Student: What surface of the target, a hydrolase from Rugosimonospora africana, does this nanobody cover?
The target sequence is MTVPEDAPEWSPLSGSVVGFDLDLTLLDTREAALVALRAIDPELPAAVDLGRCLTSAAELRAELSRHLPERRIEEALLRYRAAADAEGVAEAQPMPGAAEALARVRGHGGRAVVITGRRPETAAAYLRAAGLTVDLLVGGAAGPEKVSHLRRHGVEVYLGDHPLDMTAAAAAGVFGVGVTTGYATADRLRAAGARMIVSSLSTLVAGPEPAPHPAR
The starting nanobody is QVQLQESGGGSVQPGGSLTLSCAASGYTSRIRAMGWFRQAPGKENEGVAAIFLIFALTTYADSVKGRFTISRDNAKDTVYLRMNSLKPEDTAIYYCASANKASDDISGYSYWGQGTQVTVSS

Predicted complex (target, then binder):
Amino acid sequence: MTVPEDAPEWSPLSGSVVGFDLDLTLLDTREAALVALRAIDPELPAAVDLGRCLTSAAELRAELSRHLPERRIEEALLRYRAAADAEGVAEAQPMPGAAEALARVRGHGGRAVVITGRRPETAAAYLRAAGLTVDLLVGGAAGPEKVSHLRRHGVEVYLGDHPLDMTAAAAAGVFGVGVTTGYATADRLRAAGARMIVSSLSTLVAGPEPAPHPAR
Amino acid sequence: QVQLQESGGGSVQPGGSLTLSCAASGYTSRIRAMGWFRQAPGKENEGVAAIFLIFALTTYADSVKGRFTISRDNAKDTVYLRMNSLKPEDTAIYYCASANKASDDISGYSYWGQGTQVTVSS
Repeated sequence: MTVPEDAPEWSPLSGSVVGFDLDLTLLDTREAALVALRAIDPELPAAVDLGRCLTSAAELRAELSRHLPERRIEEALLRYRAAADAEGVAEAQPMPGAAEALARVRGHGGRAVVITGRRPETAAAYLRAAGLTVDLLVGGAAGPEKVSHLRRHGVEVYLGDHPLDMTAAAAAGVFGVGVTTGYATADRLRAAGARMIVSSLSTLVAGPEPAPHPAR
Repeated sequence: QVQLQESGGGSVQPGGSLTLSCAASGYTSRIRAMGWFRQAPGKENEGVAAIFLIFALTTYADSVKGRFTISRDNAKDTVYLRMNSLKPEDTAIYYCASANKASDDISGYSYWGQGTQVTVSS
């Protein structure tokens, strides 16, 4: 099989690398977190700041320390993690448009990467249970730790729901898209460096606008 | 290399409308974004609108939000800027540009058209 001599084709397979946060961006993990909090104490879900619990391991510990005596914290974290890795798996559901957004990236010859503060083993289990396919998963990268991963993997666009995601994208020189599916407002995401705000991943995948009719 | 050709510029009265178009040709498979920039007399170039091809995501300068719409032909490689409610301060040379990465900043755009004049005056 010989290649045609005049086929100067630029391959679309050199496509974009698009990065996503996990919690409240690709997956609705609020119920998984509530299950894990109940495993510590049935009263805890009503008492905690759930958004803080979903931000990072450090923020989860800090929030639990506001509600539990210090002597209980290590056991509480172990119970939380065990439940998140067990009963929580069934509760992690795709956010609207998540599967379609991932498929669009991969269908254009691009790579979909997840960069999340969540433990890699838990993130992988949640993605599998939700039926979401990604090309790379980077777990355990919270806040500023995301900057080096965004650069290393050549991410061109990063989508996330938290101001720290937008700050990390800006610091990495990556185009940050804020998604208002978490606890942050559009204004907070913009102030943190978001270059664009969307209300959900489903608005991204609704397709491009129709071709404009001739204006004149 | 990528070549860009603008059309659709002209003169209108305040409140009028124009639609600019930009056709891209050449090695277009690496294009990630297309955008419109403008330069008013005595001023620096500024970004007006951009569209990112993976998701058809759009961004706009604050001064044009709600009045201007960037869009893409389904056949690709052509973008439009529909400009409504035009004001005298929209008077500028409008340039189409393309980038091989997502960017709404002028420094990220490597290929440029020749520009088309838009004049808004009574």

Tutor: It covers hydrophobic strand residues such as V18, F175 and M196, the neighboring helix residues A101, V105 and L204, and loops bearing E156 and R195. Numbering is sequential along each chain, without an antibody scheme. All structures and outcomes here come from computer predictions, not measurements.

Student: The binder's R32, in CDR1, hydrogen-bonds to target S16 and the S14 backbone and forms a salt bridge with E156. Would R32K be a step backward?

Tutor: No, the prediction is more like standing still, so the starting design remains the parent, our best so far. The pose shifts, and lysine hydrogen-bonds to the target's G15 backbone while keeping the salt bridge. Either positive side chain seems to serve.

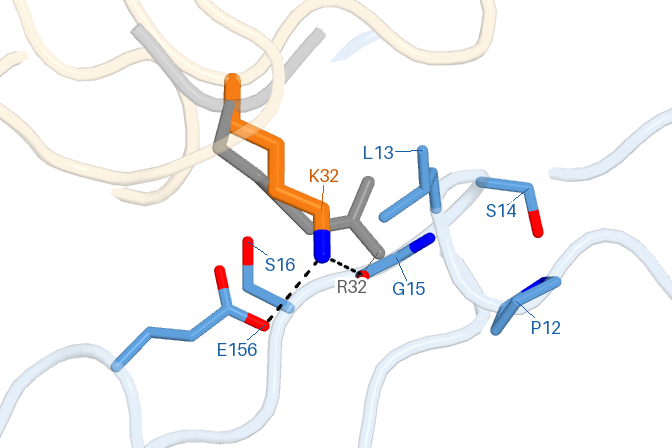
R32K near target S14, G15, S16 and E156, with the old side chain gray, the new one orange and target residues blue. These views use one predicted model apiece and draw its polar contacts as dashes; the discussion ignores those that don't recur across predictions.

Student: Binder T58 in CDR2 grazes target M196, while D104 in CDR3 rests on F175 and pairs with R195. After T58S and D104E, does binding go down?

Tutor: Yes, predicted binding goes down, and no reliable pose emerges. Glutamate keeps the charge but may be too long for that pairing, though T58S could equally be responsible.

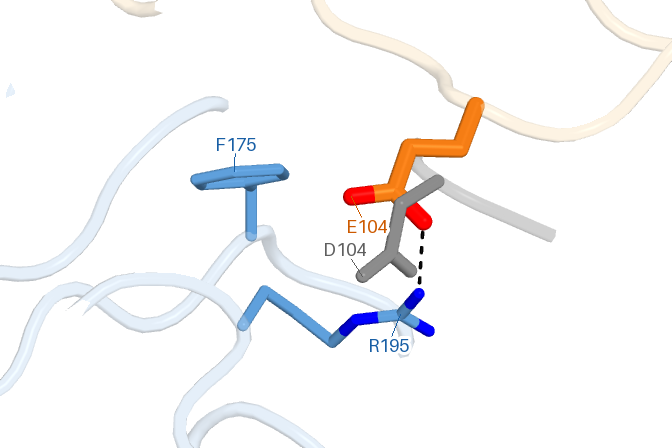
D104E beside target F175 and R195.

Student: Which way does D104W alone shift affinity, replacing that same partner of target F175 and R195?

Tutor: Neither way; affinity is likely unchanged. Tryptophan loses the salt bridge and only brushes R195. In a shifted pose, binder L57 leaves target L204 for V157, F175 and V177, which may compensate. The parent stays.

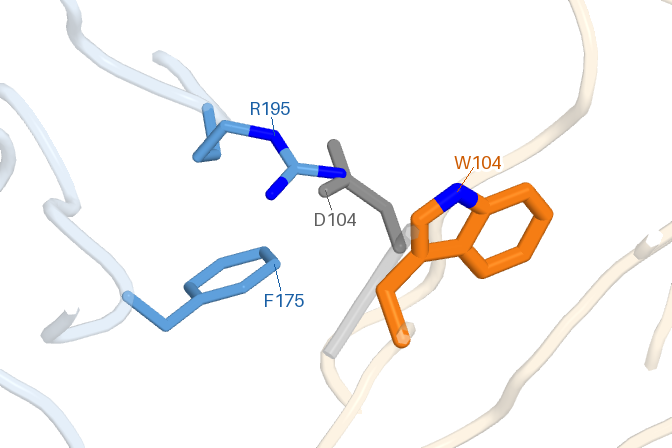
D104W beside target F175 and R195.

Student: Binder Y27 has no steady contact, F52 touches target F175, A56 touches P208, and D104 pairs with R195. Could Y27R, F52M, A56Y and D104E boost binding?

Tutor: No, they likely reduce it greatly, leaving no dependable pose. D104E has now appeared in two weaker mutants, but always with other substitutions, so it is only a suspect.

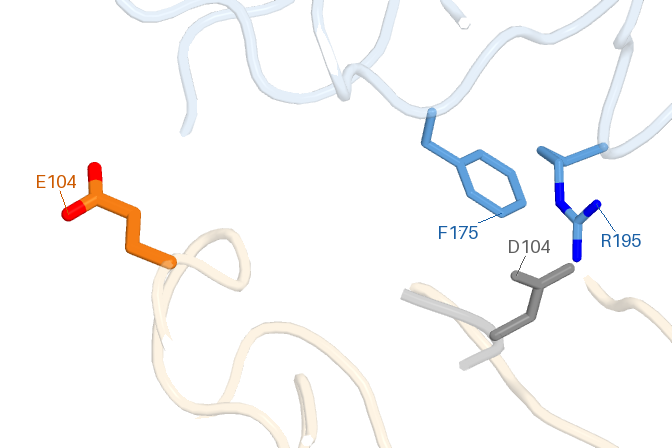
D104E overlaid on the parent's pose, with target F175 and R195.

Student: Take Y27N, R32F, I54T and T58L. Binder Y27 is free, R32 pairs with target E156, I54 lies against S16, and T58 grazes M196. Would binding remain the same?

Tutor: No, it is predicted to fall sharply, and the pose is uncertain. Phenylalanine cannot form the salt bridge and threonine offers less hydrophobic surface than isoleucine, but the effects cannot be separated.

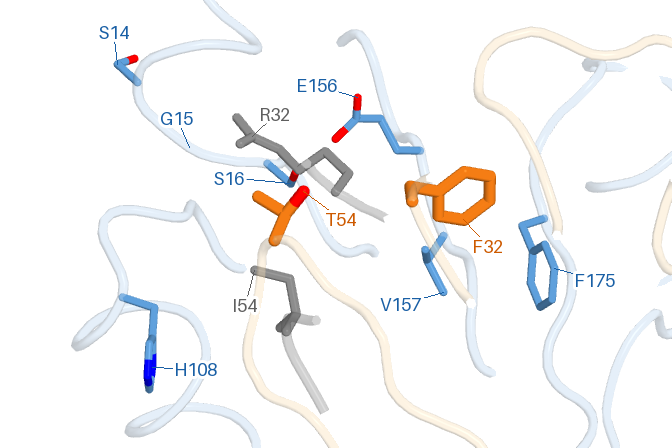
R32F and I54T near target S14, S16, E156 and V157.

Student: Binder A102, in CDR3, touches target F175. Does the A102V mutant lose affinity?

Tutor: No, it gains predicted affinity and becomes the parent. Valine keeps F175 and also reaches target V157. Its two extra methyl groups probably fill hydrophobic space that alanine leaves empty.

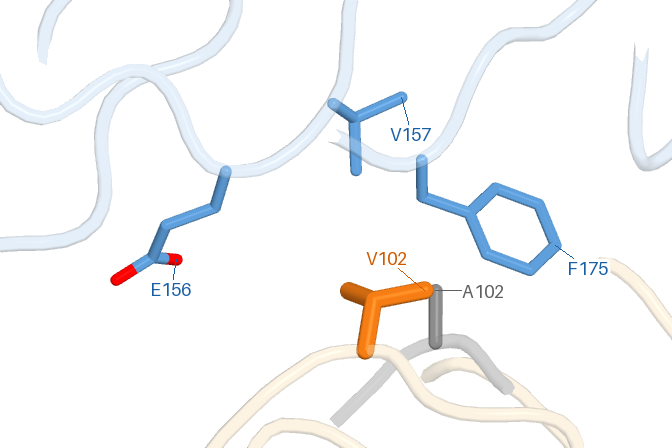
A102V beside target E156, V157 and F175.

Student: Binder R32 still pairs with target E156, and F52, in CDR2, now contacts F175 and M196. Would R32K with F52V be a step backward?

Tutor: No, a predicted step forward, and both are carried on. Lysine keeps the salt bridge and hydrogen-bonds to target S16; valine keeps only F175. The pose shifts, bringing binder L53 onto target P12, I54 onto V157 and L57 onto F175. The smaller residue may let CDR2 settle differently. R32K alone was neutral earlier, but F52V is never isolated.

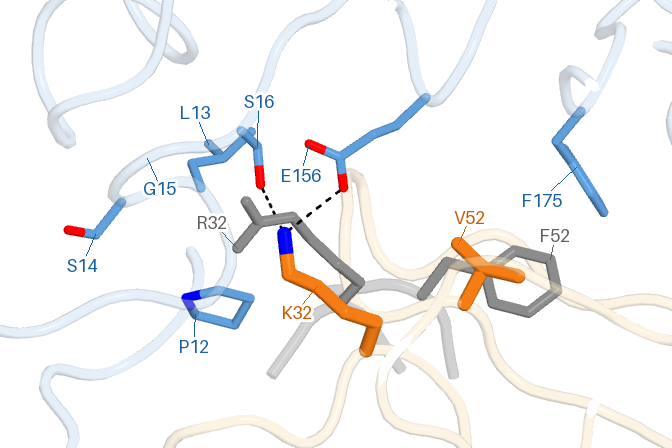
R32K and F52V near target S16, E156 and F175.

Student: Binder A99, in CDR3, makes no lasting contact. Does binding go down after A99S?

Tutor: No, it stays level in the prediction, so the parent is unchanged. Serine also stays clear of the target, and only small gains and losses appear elsewhere.

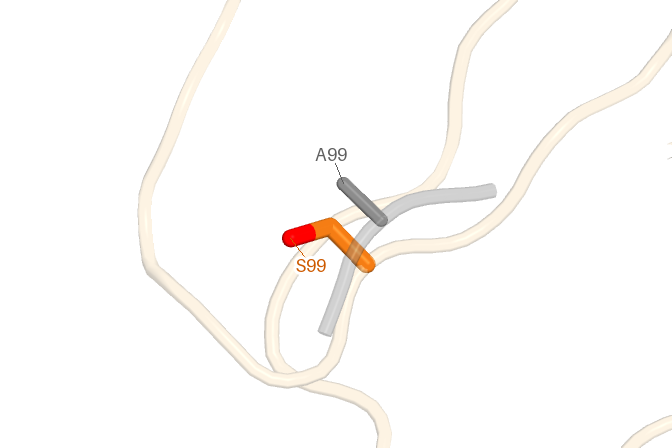
A99S, with no target residue close enough to draw.

Student: Binder Y27 skims target R216, T28 is free, V52 touches F175 and L53 touches P12. In which direction do Y27W, T28L, V52F and L53V move affinity?

Tutor: In neither; it is likely unchanged, and none is kept. The pose shifts, with F52 on target F175, V53 on L13 and L28 grazing W10, while binder L57 loses F175. These trades may cancel, and valine at 52 is apparently not essential.

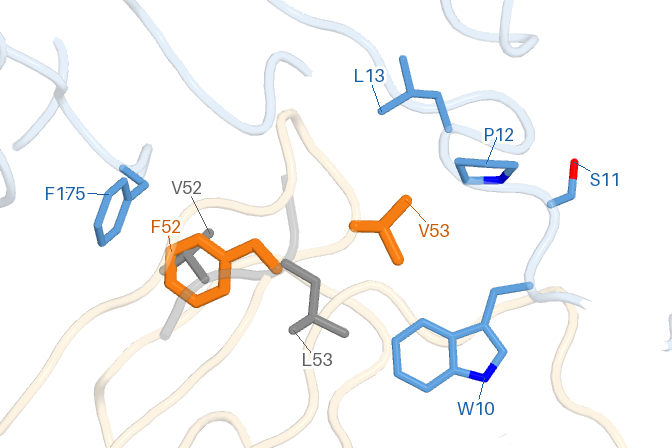
L53V and V52F near target P12, L13 and F175.

Student: Binder F55, in CDR2, nestles among target A101, R104, V105 and L204, while G26 touches nothing steadily. Could G26V with F55S boost binding?

Tutor: No, it likely cuts binding severely, and no trustworthy pose remains. A small polar serine would leave that largely hydrophobic pocket unfilled, although losing glycine could also strain CDR1.

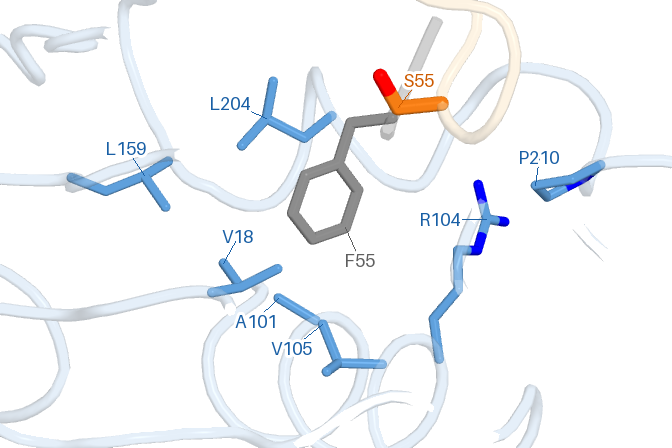
F55S overlaid on the parent's pose, with target A101, R104, V105 and L204.

Student: Binder L53 touches target P12, A56 and A99 lack steady contacts, and D104 meets F175 and R195. With L53V, A56D, A99S and D104W, would binding remain the same?

Tutor: No, it is expected to increase, and all four enter the parent. V53, D56 and S99 make no steady contact, but W104 spreads over target G173, V174, F175 and R195. As the pose shifts, binder K32 reaches the target's G15 backbone and I54 reaches V18. The broad ring plausibly repays the lost salt bridge, yet D104W alone was neutral in an earlier parent, so any benefit seems to depend on context.

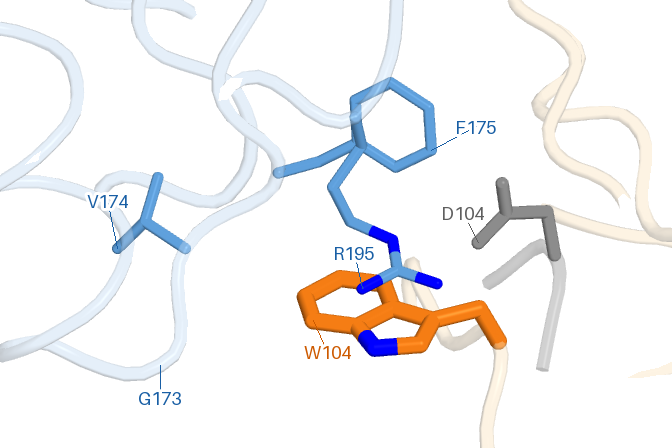
D104W beside target G173, V174, F175 and R195.

Student: Binder L57, in CDR2, sits against target V157, F175, V177 and M196. Does the L57V mutant lose affinity?

Tutor: Yes, much of its predicted affinity is lost, along with any convincing pose. Valine is hydrophobic too, but shorter and branched nearer the backbone, so it probably cannot fill this patch as leucine does.

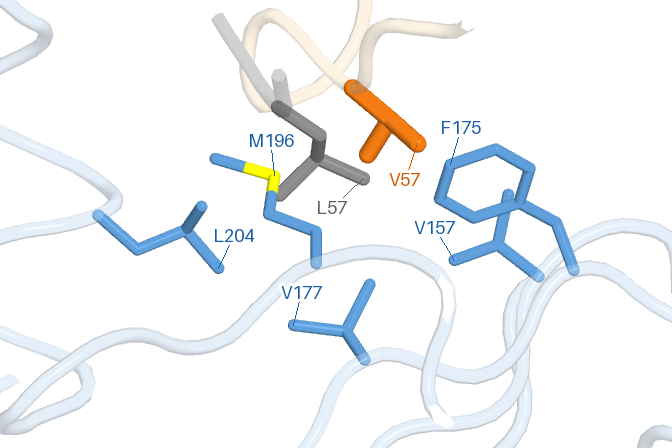
L57V among target V157, F175, V177 and M196.

Student: Binder K32 meets target G15 and E156, V52 touches F175, V102 touches E156 and V157, and W104 covers G173 through F175 and R195. Would K32R, V52F, V102M and W104D be a step backward?

Tutor: Yes, modelled binding worsens, and the pose is different. R32 and D104 form salt bridges with target E156 and R195, F52 adds M196, and M102 adds F175. Losing the tryptophan's coverage may outweigh those gains, but no substitution is isolated.

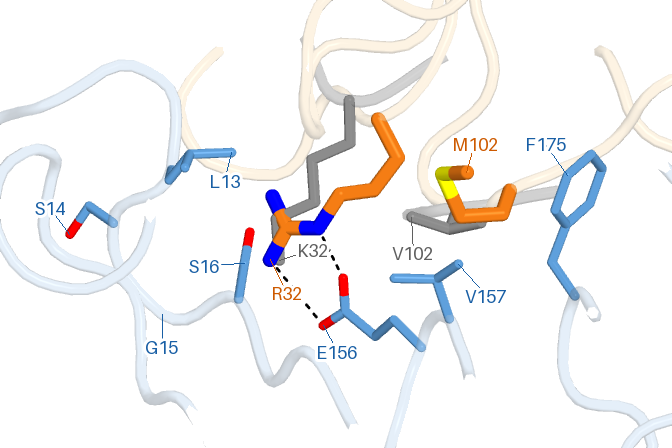
K32R and V102M near target S16, E156, V157 and F175.

Student: Binder R30, in CDR1, lightly brushes the target's loop from E9 to S14, and T58 skims F175, R195 and M196. After R30G and T58L, does binding go down?

Tutor: Yes, it is computed to go down. Glycine loses those light contacts, and leucine skims the same residues as threonine. The pose shifts and binder I54 leaves target V105. A looser CDR1 might contribute, but the contacts give no clear explanation.

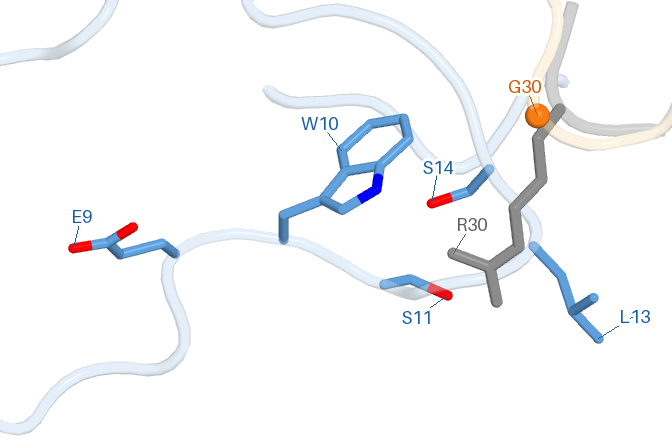
R30G near target E9, W10, S11, L13 and S14.

Student: Binder G26 is still free, and F55 contacts target A101, R104, V105, L204 and V205. Which way do G26E and F55P shift affinity?

Tutor: Downward; affinity likely drops steeply, with no reliable pose. Proline lacks the aromatic ring's reach and constrains the backbone. Both mutants at 55 also change G26, so blaming the emptied pocket remains an inference.

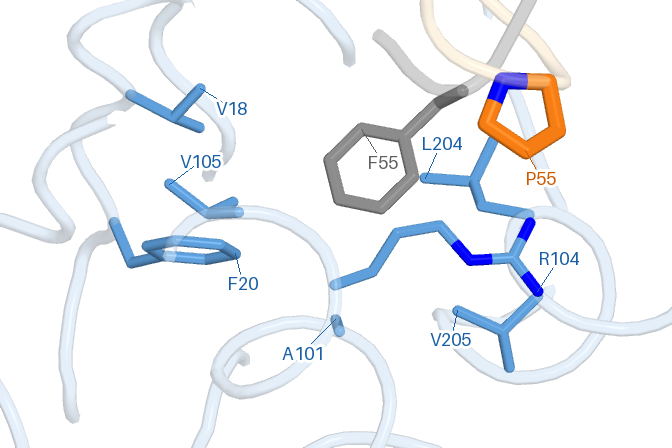
F55P overlaid on the parent's pose, with target A101, R104, V105, L204 and V205.

Student: Binder Y27 touches target E9, R30 brushes the same loop, L57 fills the patch around V177, and N100 is free. Could Y27F, R30K, L57N and N100Q boost binding?

Tutor: No, they likely weaken it greatly. F27, K30 and Q100 make no steady contact, and N57 keeps only target M196. In the shifted pose, binder V52 loses target F175, and I54 loses V18 and R104. A polar amide probably suits that hydrophobic patch poorly, which agrees with the sensitivity seen with L57V.

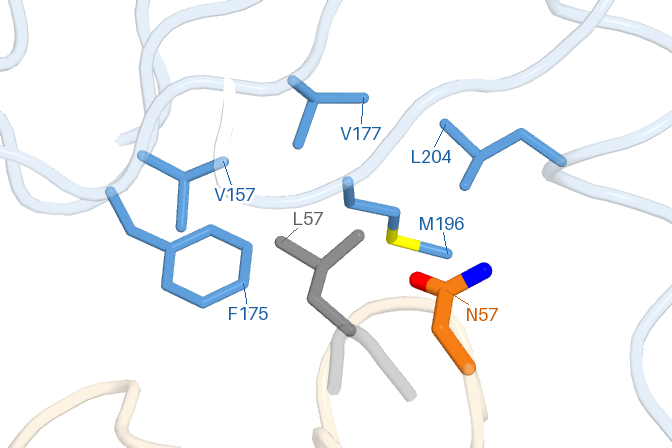
L57N among target V157, F175, V177 and M196.

Student: Which design comes out best overall?

Tutor: The parent carrying R32K, F52V, L53V, A56D, A99S, A102V and D104W. It is predicted to bind far better than the start, with a confidently modelled interface.
Its sequence is QVQLQESGGGSVQPGGSLTLSCAASGYTSRIKAMGWFRQAPGKENEGVAAIVVIFDLTTYADSVKGRFTISRDNAKDTVYLRMNSLKPEDTAIYYCASSNKVSWDISGYSYWGQGTQVTVSS

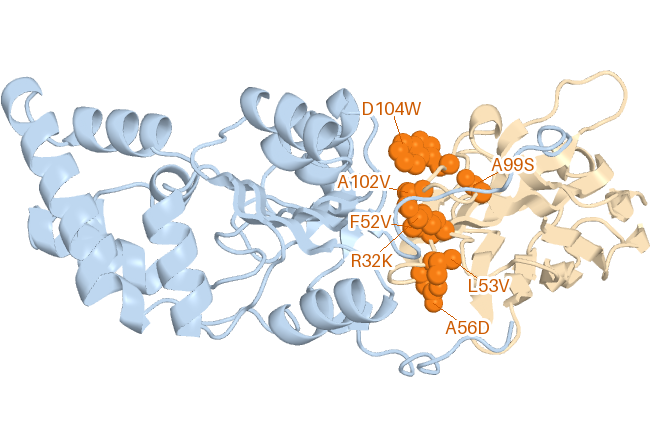
The final complex, with the target pale blue, the binder pale orange and side chains differing from the start as orange spheres.

Student: So what does this target want from a binder?

Tutor: The predictions favor a hydrophobic CDR2, with F55 in the pocket by target V105 and L204, I54 beside it on V18, and L57 across V157, F175, V177 and M196. Binder position 52 accepts valine or phenylalanine against target F175. In CDR3, they favor valine over alanine at 102, near target V157, and accommodate tryptophan at 104, over F175 and R195. In CDR1, lysine or arginine at 32 supplies a positive partner for target E156.

The clearest thing to avoid is shortening binder L57. With less certainty, because those substitutions came in groups, the predictions also disfavor a polar residue at 57, serine or proline at 55, glutamate at 104, and removing the charge at 32.